# Designing a minibinder against urease subunit gamma

The starting design is a 93-residue minibinder that rests its second helix against the helices of its target, urease subunit gamma, while its first strand meets a target strand.

Target sequence: MLLTPHEQDRLLLSYAAELARRRRARGLRLNHPEAVAILTDHILEGARDGRSVAELMASGRDVLGRDDVMEGVPEMLDDVQVEATFPDGTKLVTVHHPIA

Starting design: SEPKYVLLLMPNLDDDDDPDNYGNYTLFLFDYETKKIIRAKNGGELTKEELEKALKKQKKLYKKFVEDPDEYEVEIIFAQINIRALKEALAAQ

Modelled complex:
């Protein structure tokens, strides 16, 4: 049985986040795509856990610090927008300046 | 039910094609139903010409990424999502 496009994308995004977390755990500073993968997965998993949009907008700013990423990455990330499925429906979550 | 969009993290369309200057990305959303790609910031739909340019650029970068897959593991994953979405959007034109 084949996965739908969105199931494939969700699986790939989850794997990207796991790779980025492994690099972070080794003490490596993350590049731009690695940071986005972790932030995106945080929002997607939090939505499945039933956390609110407001809660995830706030917690998304606590996921990565400047020391977790390569120089310049915080300034590249103005907003991260993720459409996530909550128990009560699909909603857009926007985290503004996720790495202060 | 199924999500409407997936986030696409694509190379900036306005940057040079120099793979060594690849460092900036732009966020887009792919609509699974309409097959359209829109800019996350303002909702602006990518034109056919922009889709063709983005696909060509992403394929070019993908070839570089697979030469050093341990370095570019995450970029390869985003590139695979981007290439599928770009091909679907172009086919729907």
């Amino acid at each position: 049985m084949l996965l739908t496009p969105h199931e494939q994308d969700r699986l790939l995004l989850s794997y990207a986040a796991e790779l980025a977390r492994r690099r972070r755990a080794r003490g490596l500073r993350l590049n731009h795509p690695e940071a986005v993968a972790i932030l995106t997965d945080h929002i997607l998993e939090g939505a499945r856990d039933g956390r609110s949009v407001a809660e995830l907008m706030a917690s998304g700013r606590d996921v990565l610090g400047r020391d977790d990423v390569m120089e310049g990455v915080p300034e590249m990330l103005d907003d991260v927008q993720v459409e996530a499925t909550f128990p009560d429906g699909t909603k857009l979550v926007t985290v503004h300046h996720p790495i202060a | 039910s199924e999500p409407k969009y997936v986030l696409l993290l694509m190379p900036n369309l306005d940057d040079d094609d120099d793979p060594d200057n690849y460092g900036n990305y732009t966020l887009f959303l792919f609509d699974y139903e309409t097959k359209k790609i829109i800019r996350a910031k303002n909702g602006g739909e990518l034109t056919k010409e922009e889709l063709e340019k983005a696909l060509k650029k992403q394929k070019k970068l993908y070839k570089k990424f697979v030469e050093d897959p341990d370095e570019y593991e995450v970029e390869i994953i985003f590139a695979q999502i981007n290439i599928r979405a770009l091909k679907e959007a172009l086919a729907a034109q």

All structures and binding effects here are computed, not measured in a laboratory.

Binder V74, I77, F78 and I81 cover a largely hydrophobic patch that includes target L12, L13, A16 and P33. Binder Y32 and R84 make polar contacts with target D9, and the backbones of binder K4 and Y5 hydrogen-bond to target E83. Each step makes replacements in the parent, the best binder so far.

## Step 1: Y5H

What does histidine do in the first strand? Predicted binding is much stronger, and this design becomes the parent. H5 keeps tyrosine's packing and backbone hydrogen bond with target E83 and adds a side-chain hydrogen bond to it. The shorter ring probably places a donor within better reach of the carboxylate. Binder S1 also gains a hydrogen bond to target T90.

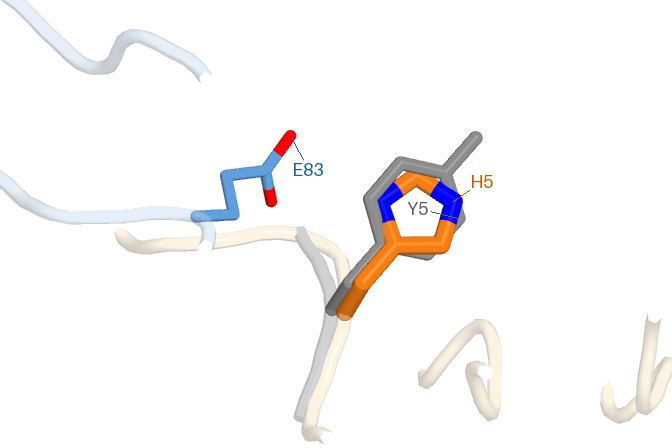
Y5H beside target E83, with the old side chain gray, the new one orange and target residues blue. In every panel, a dashed line is a polar contact in that particular model; a bond that most other predictions lack is treated as absent in the text.

## Step 2: P3W + H5Y + I81F

How do aromatic replacements in the opening loop, first strand and second helix fare? The variant is predicted to bind far worse. In the parent, P3 touches target H6, H5 bonds to target E83, and I81 meets target D9, L12 and L13. The variant cannot be placed reliably, so its contacts offer no explanation.

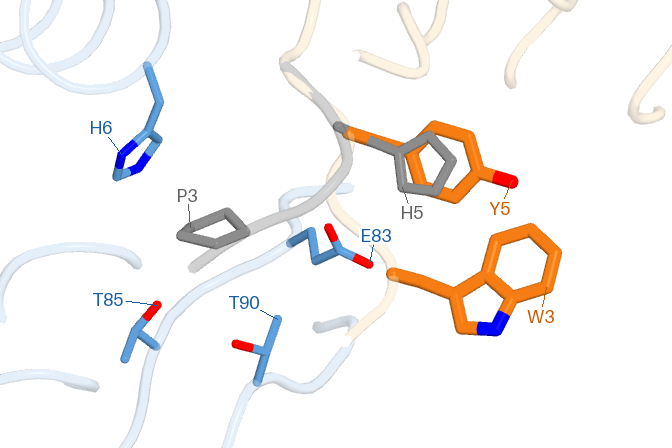
P3W and H5Y overlaid on the parent's pose, near target H6, E83 and T90.

## Step 3: S1H + H5N + I77W

What if a larger helix residue accompanies two polar replacements? Predicted binding is far weaker, with no dependable bound arrangement. Tryptophan may crowd the space I77 fills against target L12, Y15 and A16, but the hydrogen-bonding S1 and H5 change too.

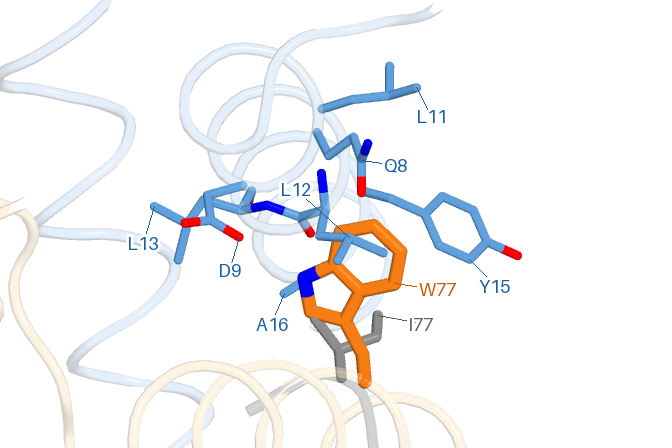
I77W superimposed on the parent's pose, near target L12, Y15 and A16.

## Step 4: S1G + Y32K + T47S

What follows from these loop replacements? The design is predicted to bind much worse. K32 still touches target H6 but lacks tyrosine's packing against target P5 and hydrogen bond to target D9. G1 loses serine's bond to target T90, while binder position 47 has no steady contact either way. Losing the tyrosine is a plausible cause, though it is not isolated.

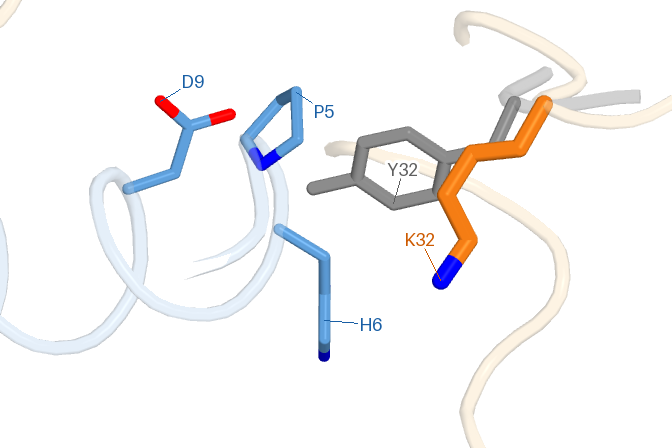
Y32K beside target P5, H6 and D9.

## Step 5: P3K + V6M + R84Y

How does this loop, strand and helix combination compare? Predicted binding is much weaker, and the variant's position is uncertain. In the parent, V6 lies against target D9 and R84 forms a salt bridge with it. Tyrosine cannot supply that charge, which may contribute.

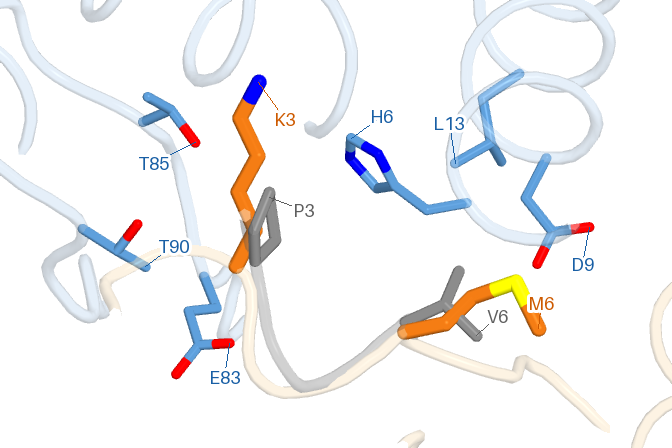
P3K and V6M laid over the parent's pose, near target H6, D9 and L13.

## Step 6: L7P

What happens with proline in the first strand? This variant is predicted to bind far worse. Both leucine and proline only graze the target, so direct contacts explain little. Proline lacks a backbone NH and restricts backbone angles, so it probably distorts the strand.

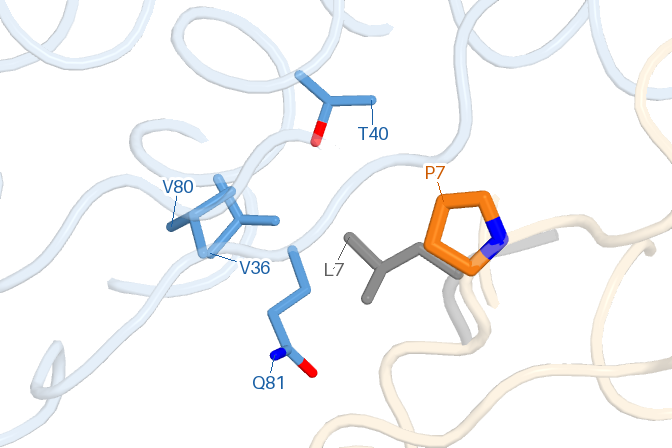
L7P near target V36, T40, V80 and Q81.

## Step 7: Y25W

Does a larger ring in the second strand matter? Predicted binding is about the same, and the parent stays. Y25 rests against target H32 and P33, whereas W25 only brushes H32. New contacts elsewhere, including binder F78 against target V36, may compensate.

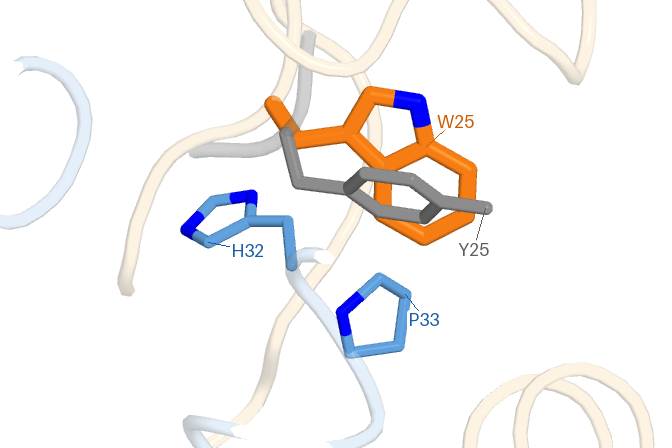
Y25W beside target H32 and P33.

## Step 8: P3K + H5N + Y25M

What if these rings give way to open side chains? Predicted binding is weaker. N5 keeps the same kinds of contact with target E83, but K3 leaves target H6 and M25 loses target P33, which binder Y22 now touches. Binder S1 also loses its bond to target T90. These losses may share responsibility.

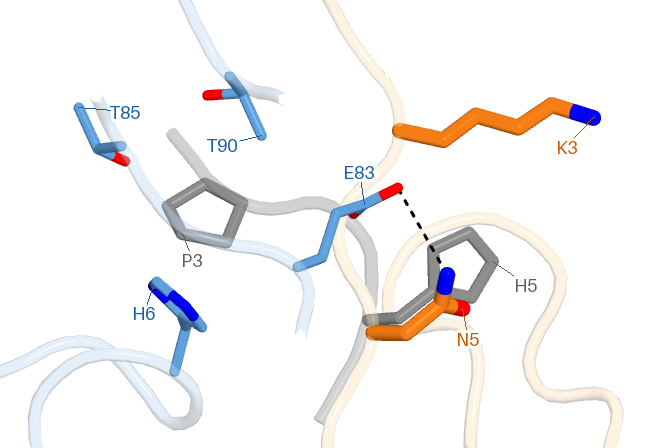
H5N and P3K near target H6, E83, T85 and T90.

## Step 9: H5Y + Y25W + I81R

How does arginine in the helix fare alongside two ring swaps? The design is predicted to bind much worse. R81 forms a salt bridge with target D9 but gives up packing on target L13, and Y5 loses the side-chain bond to target E83. Since Y25W alone changes little, the other replacements are likelier causes.

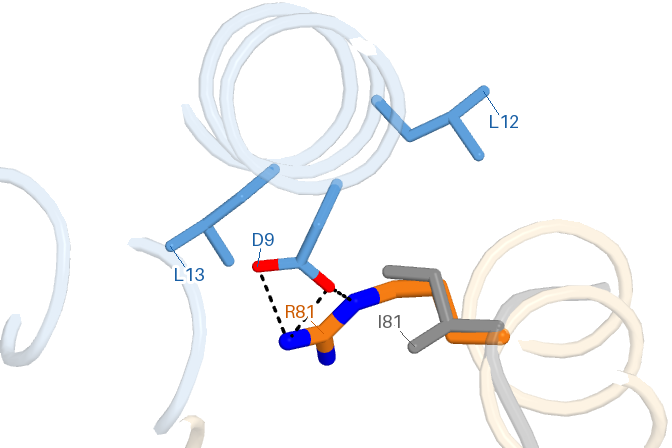
I81R beside target D9, L12 and L13.

## Step 10: Y22R + L27K + F78V

What comes of adding positive charges and shrinking a helix residue? Predicted binding is weaker. R22 reaches target N31, and K27 exchanges packing on target V80 for salt bridges to target D78 and D79. However, V78 loses nearly all of phenylalanine's contact with target L13, P33 and A37, which may outweigh those gains.

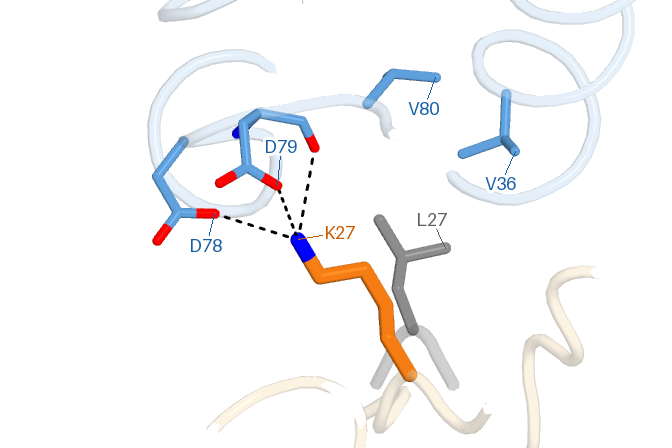
L27K near target D78, D79 and V80.

## Step 11: L7I

Does moving the side chain's branch point make a difference? The variant is predicted to bind about as well as the parent, which is retained. Isoleucine, like leucine, only skims target V36, T40 and Q81. A salt bridge appears between binder K41 and target D78 without evident benefit.

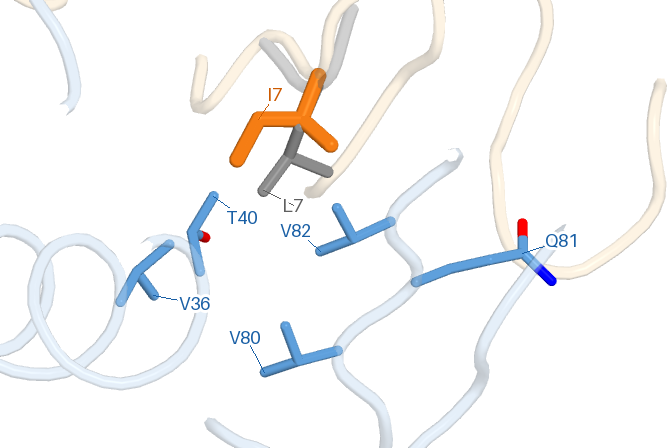
L7I near target V36, T40 and Q81.

## Step 12: L7I + L9G + R84Y

What if that isoleucine comes with a strand glycine and a helix tyrosine? Predicted binding is weaker. I7 now settles against target V36 and V80, but G9 loses leucine's packing on target P33 and V36. Y84 touches target P5 in place of the salt bridge to target D9. Either loss could matter.

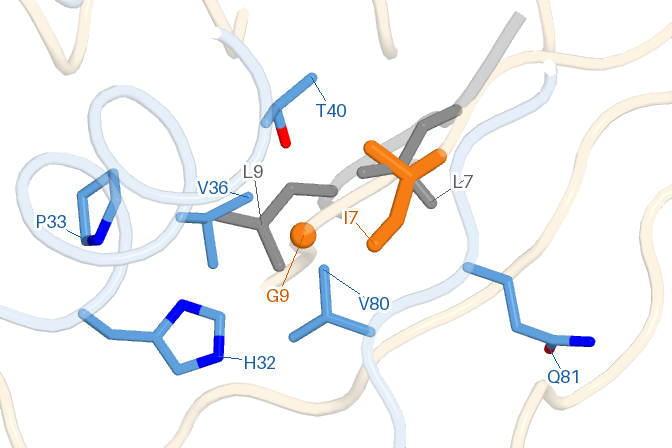
L7I and L9G near target P33, V36 and V80.

## Step 13: V6T + L7I + L27Q

How do these strand replacements act together? The design is predicted to bind better and becomes the parent. Q27 trades leucine's packing on target V80 for hydrogen bonds to the backbone of target D79 and Q81. I7 now meets target L13, while T6 has less contact with target D9 than valine had. Glutamine's amide can both donate and accept hydrogen bonds, which plausibly suits an exposed strand edge, but its contribution is not isolated.

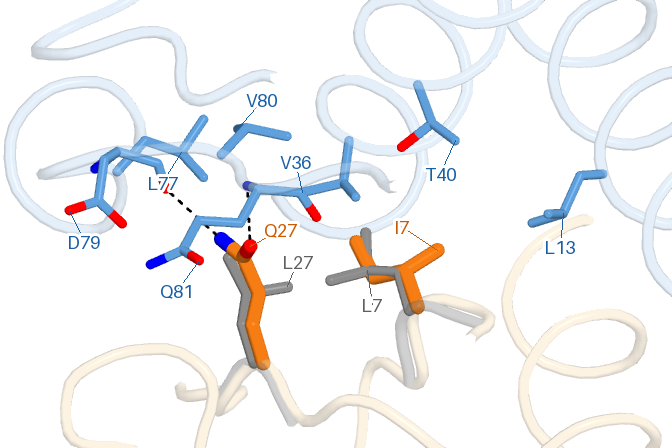
L27Q and L7I near target L13, D79, V80 and Q81.

## Step 14: K4R + Q27Y + D70W

What do bulkier side chains do at these positions? Predicted binding is far weaker. Y27 lies against target V36 and L77 instead of bonding to the target strand, and binder A40 loses its backbone bond to target Q81. R4 keeps its backbone bond to target E83, and W70 gains one to target R23. A looser hold on the strand may explain the decline.

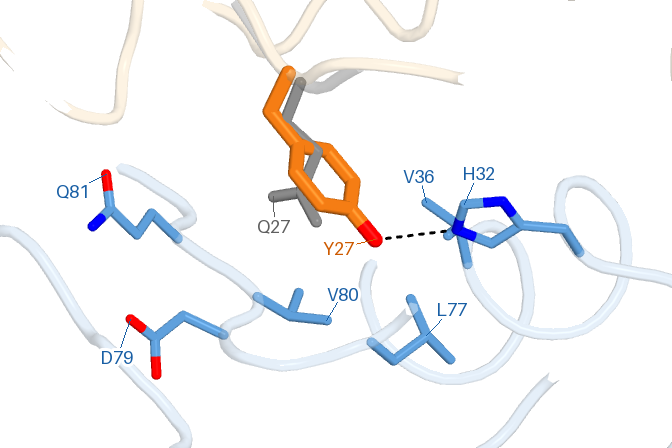
Q27Y near target V36, L77, D79 and Q81.

## Step 15: H5Y + E67K + E75N

What if tyrosine returns while two helix glutamates are replaced? The variant is predicted to bind worse. Y5 again lacks the side-chain bond to target E83. N75 keeps a hydrogen bond to target N31 but loses packing on target P33, and binder position 67 makes no steady contact. The result fits a preference for H5, although the other replacements may contribute.

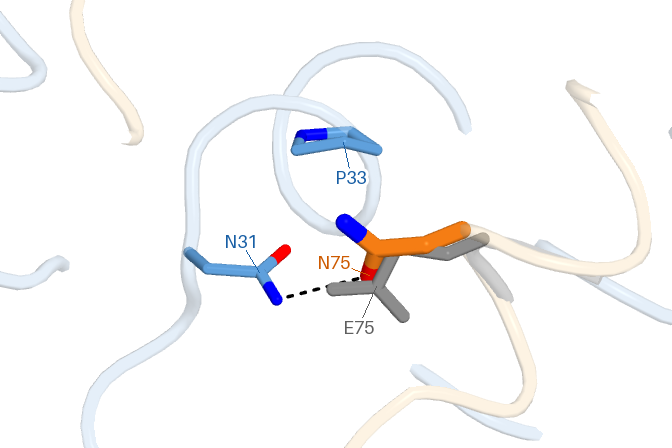
E75N beside target N31 and P33.

## Step 16: S1G + G23P + Y25W

How does tryptophan fare with two loop replacements? Predicted binding is stronger, and all three are kept. W25 rests against target H32 and P33, as tyrosine did. G1 makes a backbone bond to target T85, which the parent's serine only grazes, and binder Y22 gains a hydrogen bond to target N31. P23 loses glycine's faint contacts but may stiffen the loop and help seat W25. Y25W alone was neutral in an earlier parent, so the gain may depend on its surroundings.

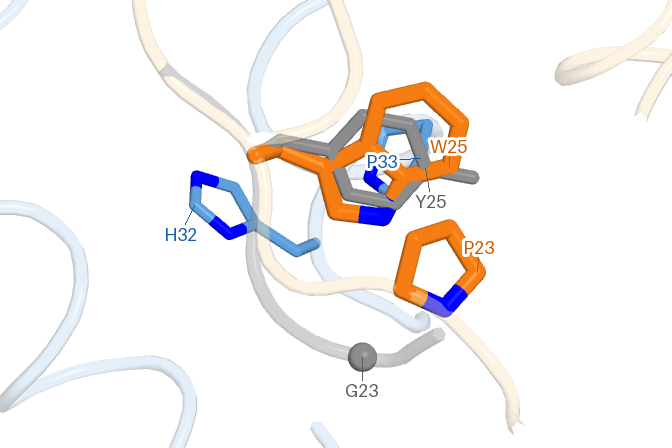
Y25W and G23P near target H32 and P33.

## What this target wants from a binder

The best design comes from step 16 and carries S1G + Y5H + V6T + L7I + G23P + Y25W + L27Q. It is predicted to bind far better than the start, with a confidently modelled interface.

Final design: GEPKHTILLMPNLDDDDDPDNYPNWTQFLFDYETKKIIRAKNGGELTKEELEKALKKQKKLYKKFVEDPDEYEVEIIFAQINIRALKEALAAQ

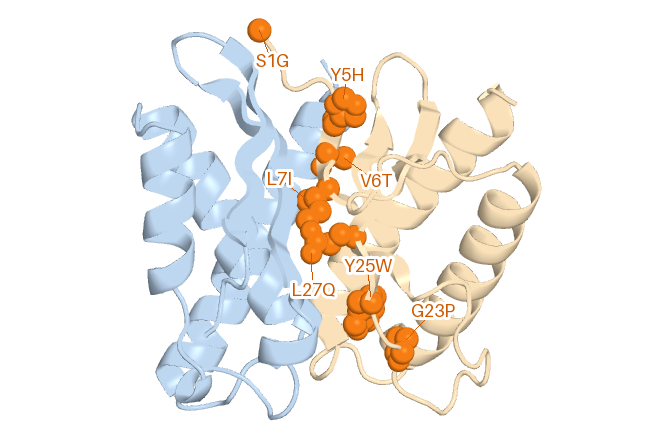
The final complex, with the target pale blue, the binder pale orange and side chains that differ from the start as orange spheres.

Along the target's strand, the predictions favor well-placed hydrogen bonds. Histidine at binder position 5, facing target E83, has the clearest support because it was tested alone. Glutamine at binder position 27, facing the backbone of target D79 and Q81, is favored as part of a combination.

Against the target's helices, the predictions favor keeping hydrophobic binder L9, V74, I77, F78 and I81, an aromatic ring at position 25, and Y32 and R84 as polar partners for target D9. This rests mostly on modelled contacts and combined replacements. Binder position 7 accepts leucine or isoleucine.

The predictions argue against proline at binder position 7, and against combinations that shrink L9 or F78, enlarge I77 or I81, or remove Y32 or R84. New salt bridges do not rescue predicted binding in the variants that also give up hydrophobic packing from the binder's second helix.